Designing an antibody Fv against a Pseudomonas YybH family protein

The target, a YybH family protein from an unclassified Pseudomonas (possibly one domain of it): MDLKSTVQQAINKVAEAIATRCVENVLALYTPDACFLAGDQRVLPGRQAIEGYIRRLFELNINGAVFTTETVEDLGGAVLEVGSYEMFTQGRQSVVEGDYMIVWKHQEEQGWLIHRDAFSLLQESLLAPEIKG

The starting Fv: VH: EVQLQESGPSLVKPSQTLSLTCSVTGDVDTVFIWSWIRKFPGNKLEYMGYININGHTFYHPSLKSRISITRDTSKNQYYLQLNSVTTEDTATYYCASNPLRVWGAGTTVTVSS VL: DIVLTQSPATLSVTPGDSVSLSCRASQSVRRRLHWYQQKSHESPRLLIKYATELMSGIPSRFSGSGSGTDFTLSINSVETEDFGMYFCQQSESRLTTFGGGTKLEIK

Predicted complex (target, then binder):
């Protein structure tokens, strides 16, 4: 099986989980010790910190995403992916886009899980603290 | 669906401040980024900048010293201020959303004495 | 800044002709190249996003191709409502830029 296609299928499961709007479905696709680097370049270690990011996405009414795997590299115990994304609200209106880099690990029982996740934003991070509301 | 409408003066004198308003109606909760764009005589388009849902802004480097984009979320209105205008600022001004998916109808502004 | 160069500046055609409009970027924009139509006295309308993705409600006679630096908008069998200006726009850089446009006019 083509590694790029395998990784594309794995990231598509993240899009499916986002569509459920269930935080636990998204978190289940991360390793227990995963780290998340947000667009403001903060590292969010552990599932509880990642949970906060995911809940913020749902507060903004994001209910869909499309991920496109651009490159993959087999690192011998992990796979490095670089890709691009769009995220949507109700009615499939695109609201954010950007690039990402993900380190994947394959677990024998759970399959492909995200171990390190870094997202960039072309239109400044939606997670940055509100300047004035 | 979202609708955008620009409003403001059609004539501004050199050295004055150009102030425009973008009013947003419809599915306003789907708009996360609000942009201002202008089209010069001769059809050249220039992206002026944006404000996002968190109040963060980005401005075209050539405009950064004279531009301000602000918002009033209670009115669903977004504002452009361009200070110290010259005749070179004569253009049709548009607001757009997310950041260029849906555009307003545009408003033509002439800078003349 | 990423410069987008559109060619030709003007295309004069008869309804029913098929045409191609070119947009060339000064550096790679990957697939983050978008096409807009602007008719006289109207606002720009997004036709195609990400080089090839036709927007909902846009006729299937429009199509886009390309990646990197070279992009093409094609109109198969031009109709009278298609005359107007066409712009490309890149979103690879935070500073979005537009091409100079191609005017599609009746011969």
């Amino acid at each position: 099986m083509d590694l790029k296609s395998t990784v594309q299928q794995a990231i598509n499961k993240v899009a499916e989980a986002i569509a459920t709007r269930c935080v636990e479905n998204v978190l289940a696709l991360y390793t227990p010790d995963a780290c998340f680097l947000a667009g403001d370049q903060r590292v969010l270690p552990g599932r509880q910190a990642i949970e906060g990011y995911i809940r913020r996405l749902f507060e903004l009414n994001i209910n869909g995403a499309v991920f496109t795997t651009e490159t993959v590299e087999d690192l011998g115990g992990a796979v490095l992916e670089v890709g691009s994304y769009e995220m949507f609200t109700q009615g499939r209106q695109s609201v954010v886009e950007g690039d990402y880099m993900i380190v994947w690990k394959h677990q024998e029982e759970q399959g492909w899980l995200i171990h390190r996740d870094a997202f960039s934003l072309l239109q400044e991070s939606l997670l940055a603290p509100e300047i004035k509301g | 669906e979202v609708q955008l409408q620009e409003s403001g003066p059609s004539l501004v004198k050199p050295s004055q401040t150009l102030s425009l308003t973008c009013s947003v109606t419809g599915d306003v909760d789907t708009v996360f980024i609000w942009s201002w764009i202008r089209k010069f005589p001769g059809n050249k388009l220039e992206y002026m900048g944006y404000i996002n849902i968190n109040g963060h802004t980005f401005y075209h480097p050539s405009l950064k010293s004279r531009i301000s984009i602000t918002r009033d979320t209670s009115k669903n209105q977004y504002y452009l201020q361009l200070n110290s205008v010259t005749t070179e600022d004569t253009a049709t001004y548009y607001c757009a959303s997310n950041p260029l998916r849906v555009w307003g109808a545009g408003t033509t502004v002439t800078v003349s004495s | 800044d990423i410069v987008l160069t559109q060619s030709p500046a003007t295309l004069s055609v008869t309804p029913g002709d098929s045409v191609s409009l070119s947009c060339r970027a000064s550096q790679s924009v990957r697939r983050r190249l978008h096409w807009y139509q602007q008719k006289s006295h109207e606002s720009p309308r997004l036709l195609i996003k990400y080089a090839t993705e036709l927007m909902s409600g846009i006729p299937s006679r429009f199509s886009g191709s390309g990646s990197g630096t070279d992009f093409t908008l094609s109109i198969n069998s031009v109709e009278t409502e298609d005359f107007g200006m066409y712009f490309c726009q890149q979103s690879e850089s935070r500073l979005t830029t537009f091409g100079g446009g191609t005017k599609l006019e009746i011969k």

The site combines a hydrophobic patch (L60, I62, T89, V95, L126), acidic strands carrying E70, E86, E97 and D99, and a loop from L122 to A128. Antibody residues are marked HC (heavy chain) or LC (light chain), numbered sequentially along each chain; unmarked residues are the target's. All structures and outcomes here are model predictions, unverified by experiment.

The first variant, HC F32->W + LC R31->H, is predicted to impair binding relative to the starting design. HC F32, in CDR-H1, sits in the hydrophobic patch, while LC R31 only grazes T68 and S84. Tryptophan may be too bulky for the patch, but the variant has no reliable pose to check this against.

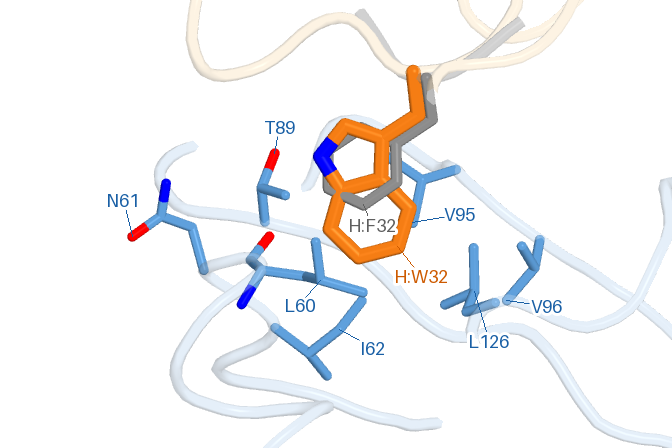
HC F32->W near L60, I62, T89, V95 and L126, with the old side chain gray, the new one orange and target residues blue. Only one of the repeated predictions is pictured each time, with dashes for its possible hydrogen bonds; the text goes by what most predictions agree on, which may be fewer bonds.

HC H56->K + HC P99->L is predicted to improve binding greatly. In CDR-H3, the proline barely reached Q123, whereas leucine lies against V95, V96 and E97, plausibly burying more of that strand. In CDR-H2, lysine trades the histidine's contacts with E124, P129 and I131 for packing on S125. Other links to A128, E130 and I131 disappear, while HC I53 gains L60 and L126. The replacements share the credit, and this becomes the best design so far.

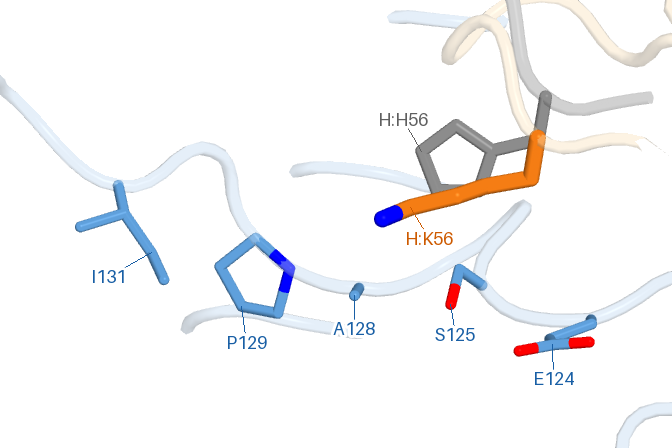
HC H56->K with E124, S125, A128, P129 and I131.

Against that design, HC R101->Y + LC R94->M is expected to hurt. Both arginines paired with acids, HC R101 with E86 and LC R94, in CDR-L3, with E124. Tyrosine keeps a hydrogen bond to S94 and packs on Q93, but methionine only brushes L122. Losing both salt bridges is a likely cost.

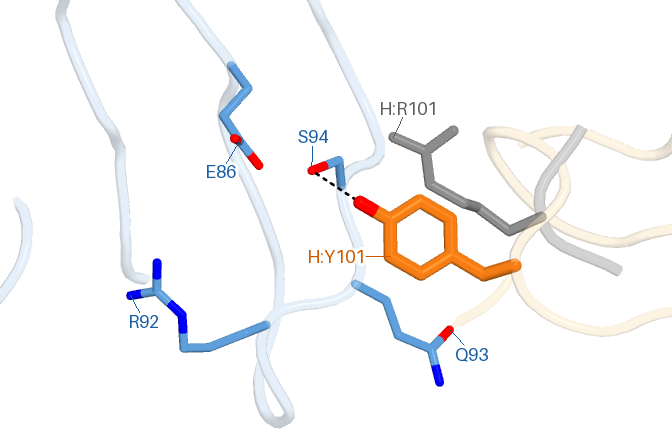
HC R101->Y with E86, R92, Q93 and S94.

With LC R30->S + LC S91->I, binding is predicted to be badly impaired, and no dependable pose emerges. LC R30, in CDR-L1, formed a salt bridge with D99, and LC S91 hydrogen-bonded to E97. Serine cannot supply the charge and isoleucine has no hydroxyl, so both acids presumably lose a partner.

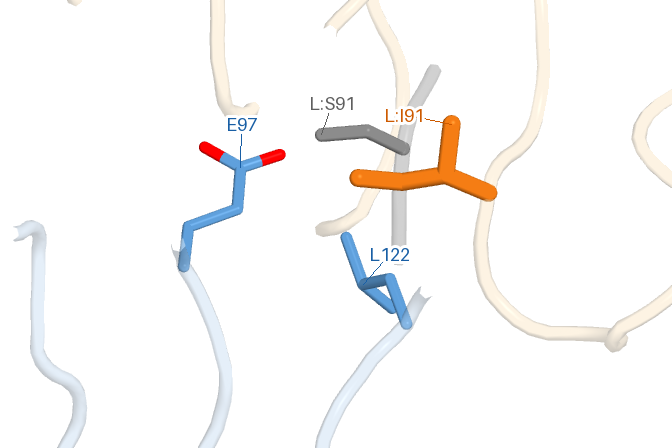
LC S91->I beside E97 and L122.

HC L99->Y + LC K49->F is also expected to hurt badly. Tyrosine retains V95 and E97 but loses V96. The framework lysine had a salt bridge with E86, whereas phenylalanine packs on F88 and R92. The pose shifts, taking HC F32 off L60, I62 and T89, which suggests these aromatics are accommodated at the hydrophobic patch's expense.

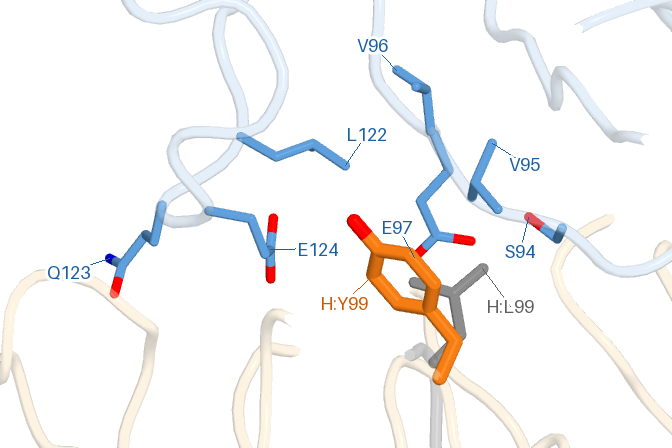
HC L99->Y with S94 to E97 and L122 to E124.

HC Y50->W + HC R101->F is predicted to impair binding. Tryptophan in CDR-H2 still packs on Q123 but lacks the tyrosine's hydrogen bond to the L122 backbone. Phenylalanine rests on Q93, giving up the arginine's bonds to E86 and S94. A new salt bridge between LC R31 and E70 apparently does not compensate.

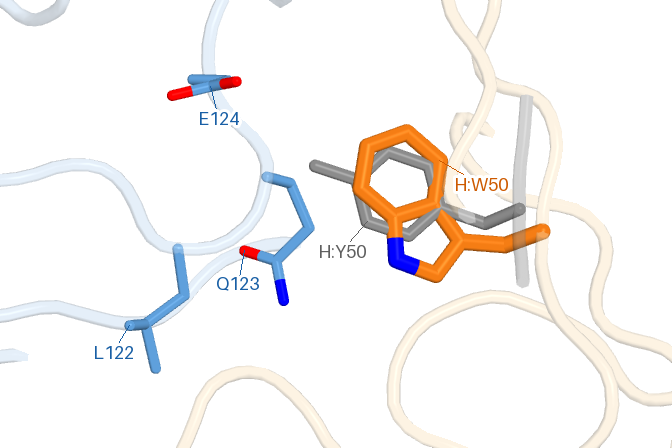
HC Y50->W with L122, Q123 and E124.

HC T30->Y + HC Y50->F leaves predicted binding about the same. The CDR-H1 threonine made only glancing contact, and tyrosine now reaches N61 and T89. Phenylalanine keeps Q123 but loses the hydrogen bond to L122. Either that bond matters little or the new packing offsets it. Neither replacement is carried forward.

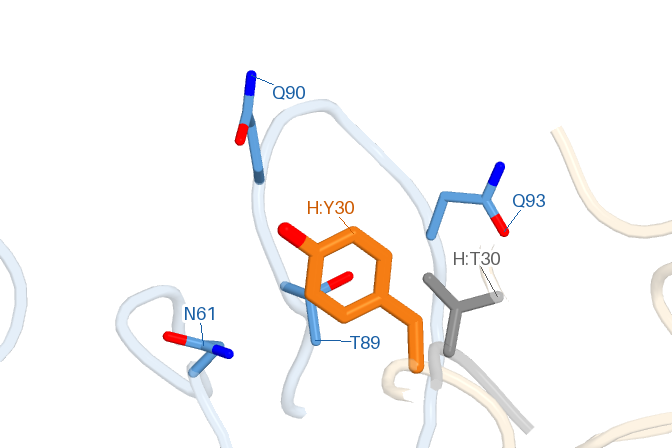
HC T30->Y with N61, T89, Q90 and Q93.

LC R32->Y + LC Y50->D is expected to hurt severely, and the model finds no convincing pose. LC R32 bridged E97 and D99 and hydrogen-bonded to the G98 backbone. LC Y50, in CDR-L2, packed on E86 and hydrogen-bonded to E97. Removing a positive charge and adding a negative one here probably makes the acidic strands repel the antibody.

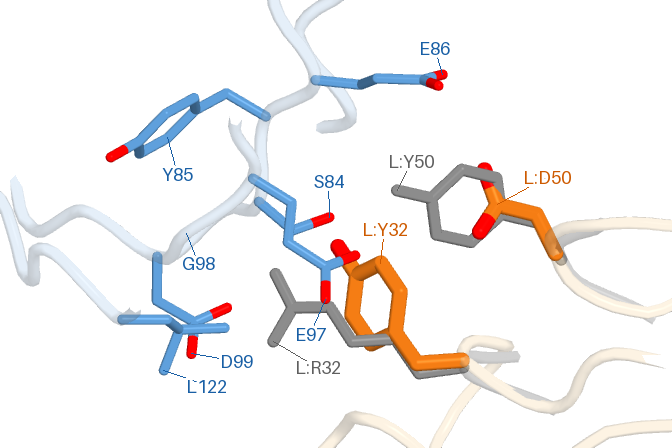
LC R32->Y + LC Y50->D, laid onto the earlier design's pose, with S84 to E86, E97 to D99 and L122.

For HC F32->I + LC S91->D, the prediction is strongly impaired binding. The antibody adopts a different pose, with isoleucine on K13, E16 and A17, away from the hydrophobic patch, and aspartate holding no steady contact. An acid facing E97 could explain the move, as could a poorly fitting branched side chain in the patch.

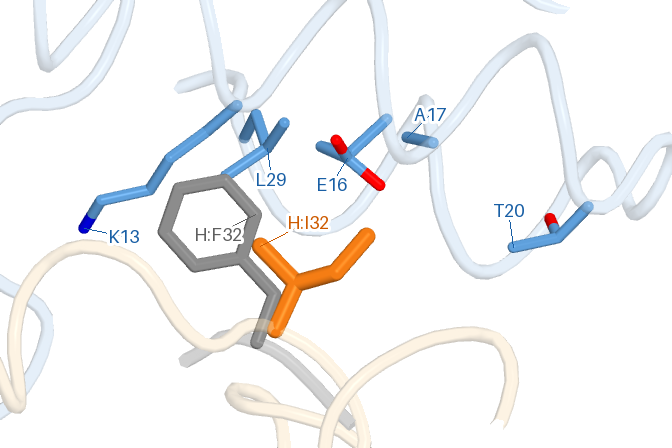
HC F32->I, with the old binder laid onto the new pose, near K13, E16, A17, T20 and L29.

HC F32->L + LC R94->L is expected to make little difference. The HC leucine keeps L60, I62, T89 and V95, losing only L126, so the patch seems not to require a ring. The LC leucine gives up E124 and barely meets L122. That salt bridge may be dispensable, or new hydrogen bonds from HC S97 and HC N98 to Q93 may cover for it. The best design so far stands.

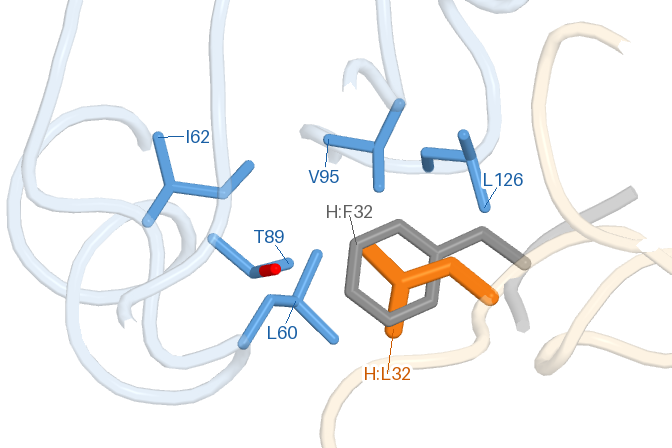
HC F32->L with L60, I62, T89, V95 and L126.

HC L99->V + HC R101->Y is predicted to impair binding sharply. The shorter valine touches S94, V96 and E97 but misses V95, and tyrosine packs on Q93 without the arginine's bonds to E86 and S94. LC R32 also loses its salt bridge to E97. The fit along this strand may depend on leucine's length and shape.

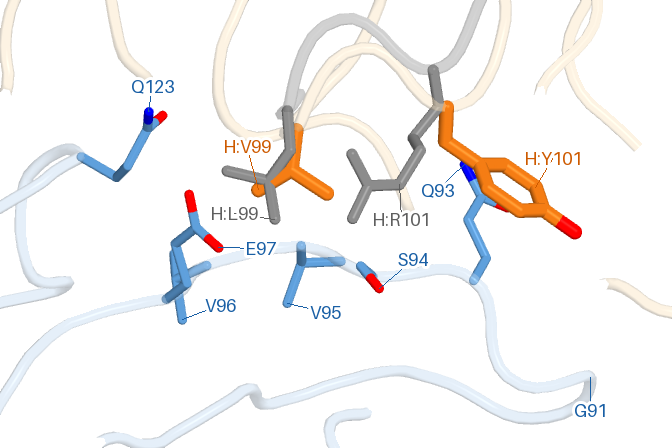
HC L99->V + HC R101->Y with G91, Q93 to E97 and Q123.

LC R30->L + LC S91->E is expected to hurt heavily and yields no trustworthy pose. Leucine cannot pair with D99 as arginine did, and glutamate puts a negative charge where serine hydrogen-bonded to E97. Charge mismatch is the likely explanation, though the two effects cannot be separated.

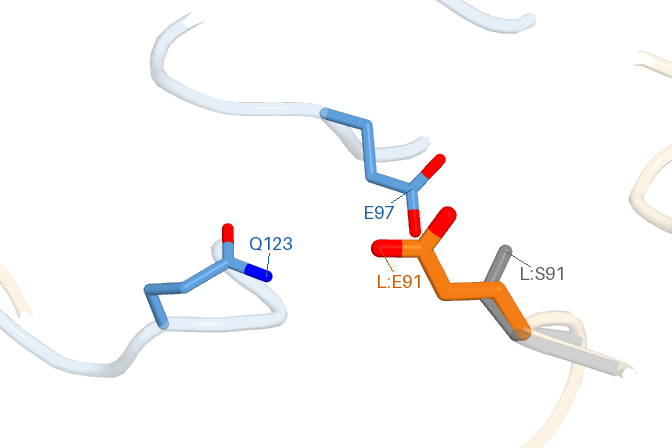
LC S91->E, laid onto the earlier design's pose, with E97 and Q123.

With HC Y50->W + LC S91->R, predicted binding is essentially unchanged. Tryptophan again keeps Q123 and loses the L122 hydrogen bond. Arginine turns the serine's hydrogen bond with E97 into a salt bridge, so a long side chain can fit here, at least a positive one. Meanwhile HC R101 loses its bonds to E86 and S94, perhaps cancelling any gain. The pair is not kept.

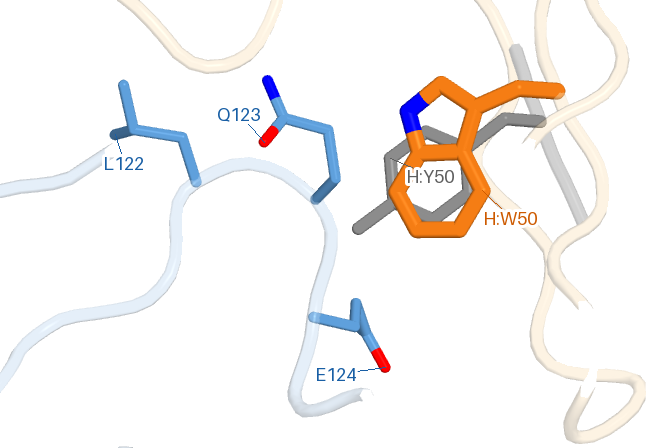
HC Y50->W beside L122, Q123 and E124.

HC I33->Y + HC I53->T is expected to help. HC I33, in CDR-H1, packed only on Q123; tyrosine extends to V96 and L126 and hydrogen-bonds to the E124 backbone. Threonine in CDR-H2 largely gives up the isoleucine's packing on L60 and L126, but neighboring HC N52 gains L126 and a hydrogen bond to the S125 backbone. A closer grip on this loop is the probable benefit, although neither replacement is tested alone. This is now the best design so far.

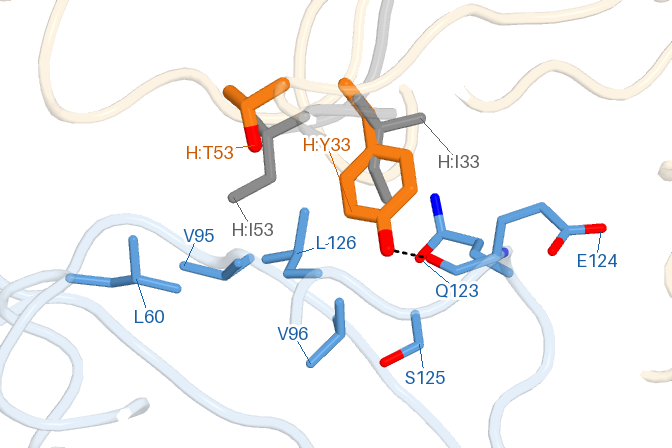
HC I33->Y + HC I53->T with L60, V95, V96 and Q123 to L126.

Compared with it, HC Y50->W + LC R32->Q is predicted to impair binding greatly. Tryptophan packs on Q123 and E124 but drops the tyrosine's hydrogen bond to the E124 backbone, and HC N52 lets go of S125 and L126. Glutamine offers just a hydrogen bond to E97, where arginine bridged E97 and D99 and contacted G98 and L122. Since the tryptophan was tolerated in an earlier combination, the lost charge is the stronger suspect.

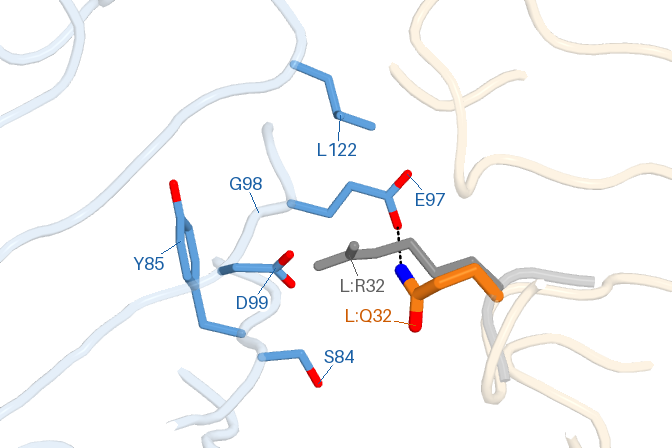
LC R32->Q with S84, Y85, E97 to D99 and L122.

The best design overall carries HC I33->Y + HC I53->T + HC H56->K + HC P99->L, with the LC unchanged. It is predicted to bind far better than the start, through a confidently modelled interface.

Its sequence: VH: EVQLQESGPSLVKPSQTLSLTCSVTGDVDTVFYWSWIRKFPGNKLEYMGYINTNGKTFYHPSLKSRISITRDTSKNQYYLQLNSVTTEDTATYYCASNLLRVWGAGTTVTVSS VL: DIVLTQSPATLSVTPGDSVSLSCRASQSVRRRLHWYQQKSHESPRLLIKYATELMSGIPSRFSGSGSGTDFTLSINSVETEDFGMYFCQQSESRLTTFGGGTKLEIK

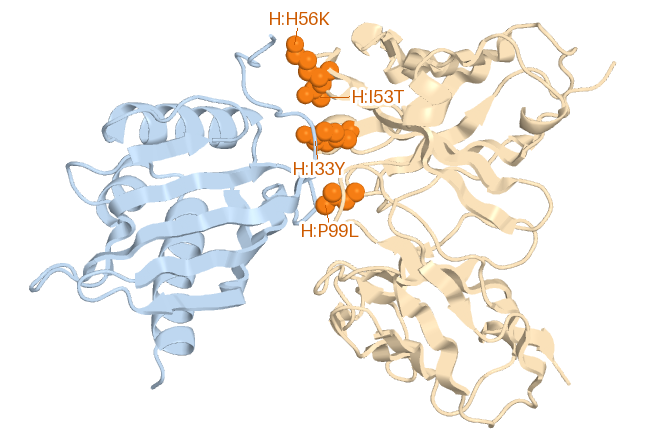
The whole final complex, target pale blue and binder pale orange, with side chains that differ from the start as orange spheres.

Because every variant changes two positions, the lessons for single residues are inferences. On the acidic strands, the predictions favor positive charges and hydrogen-bond donors: LC R30 and LC R32 at D99 and E97, LC K49 and HC R101 at E86, LC Y50 at E97, and serine or arginine at LC 91. They disfavor acids at LC 50 or LC 91, and every variant that removes the charge at LC 30, LC 32, LC 49 or HC 101 fares worse.

On the hydrophobic surface, they favor phenylalanine or leucine at HC 32 against L60 and V95, and leucine at HC 99 along V95 to E97. Tryptophan and isoleucine at HC 32, and tyrosine and valine at HC 99, appear only in poorer variants. For the loop from Q123 to L126, they favor side chains that both pack and hydrogen-bond to its backbone, as HC Y33, HC Y50, HC N52 and HC N54 do, while contacts with A128 to I131 appear expendable.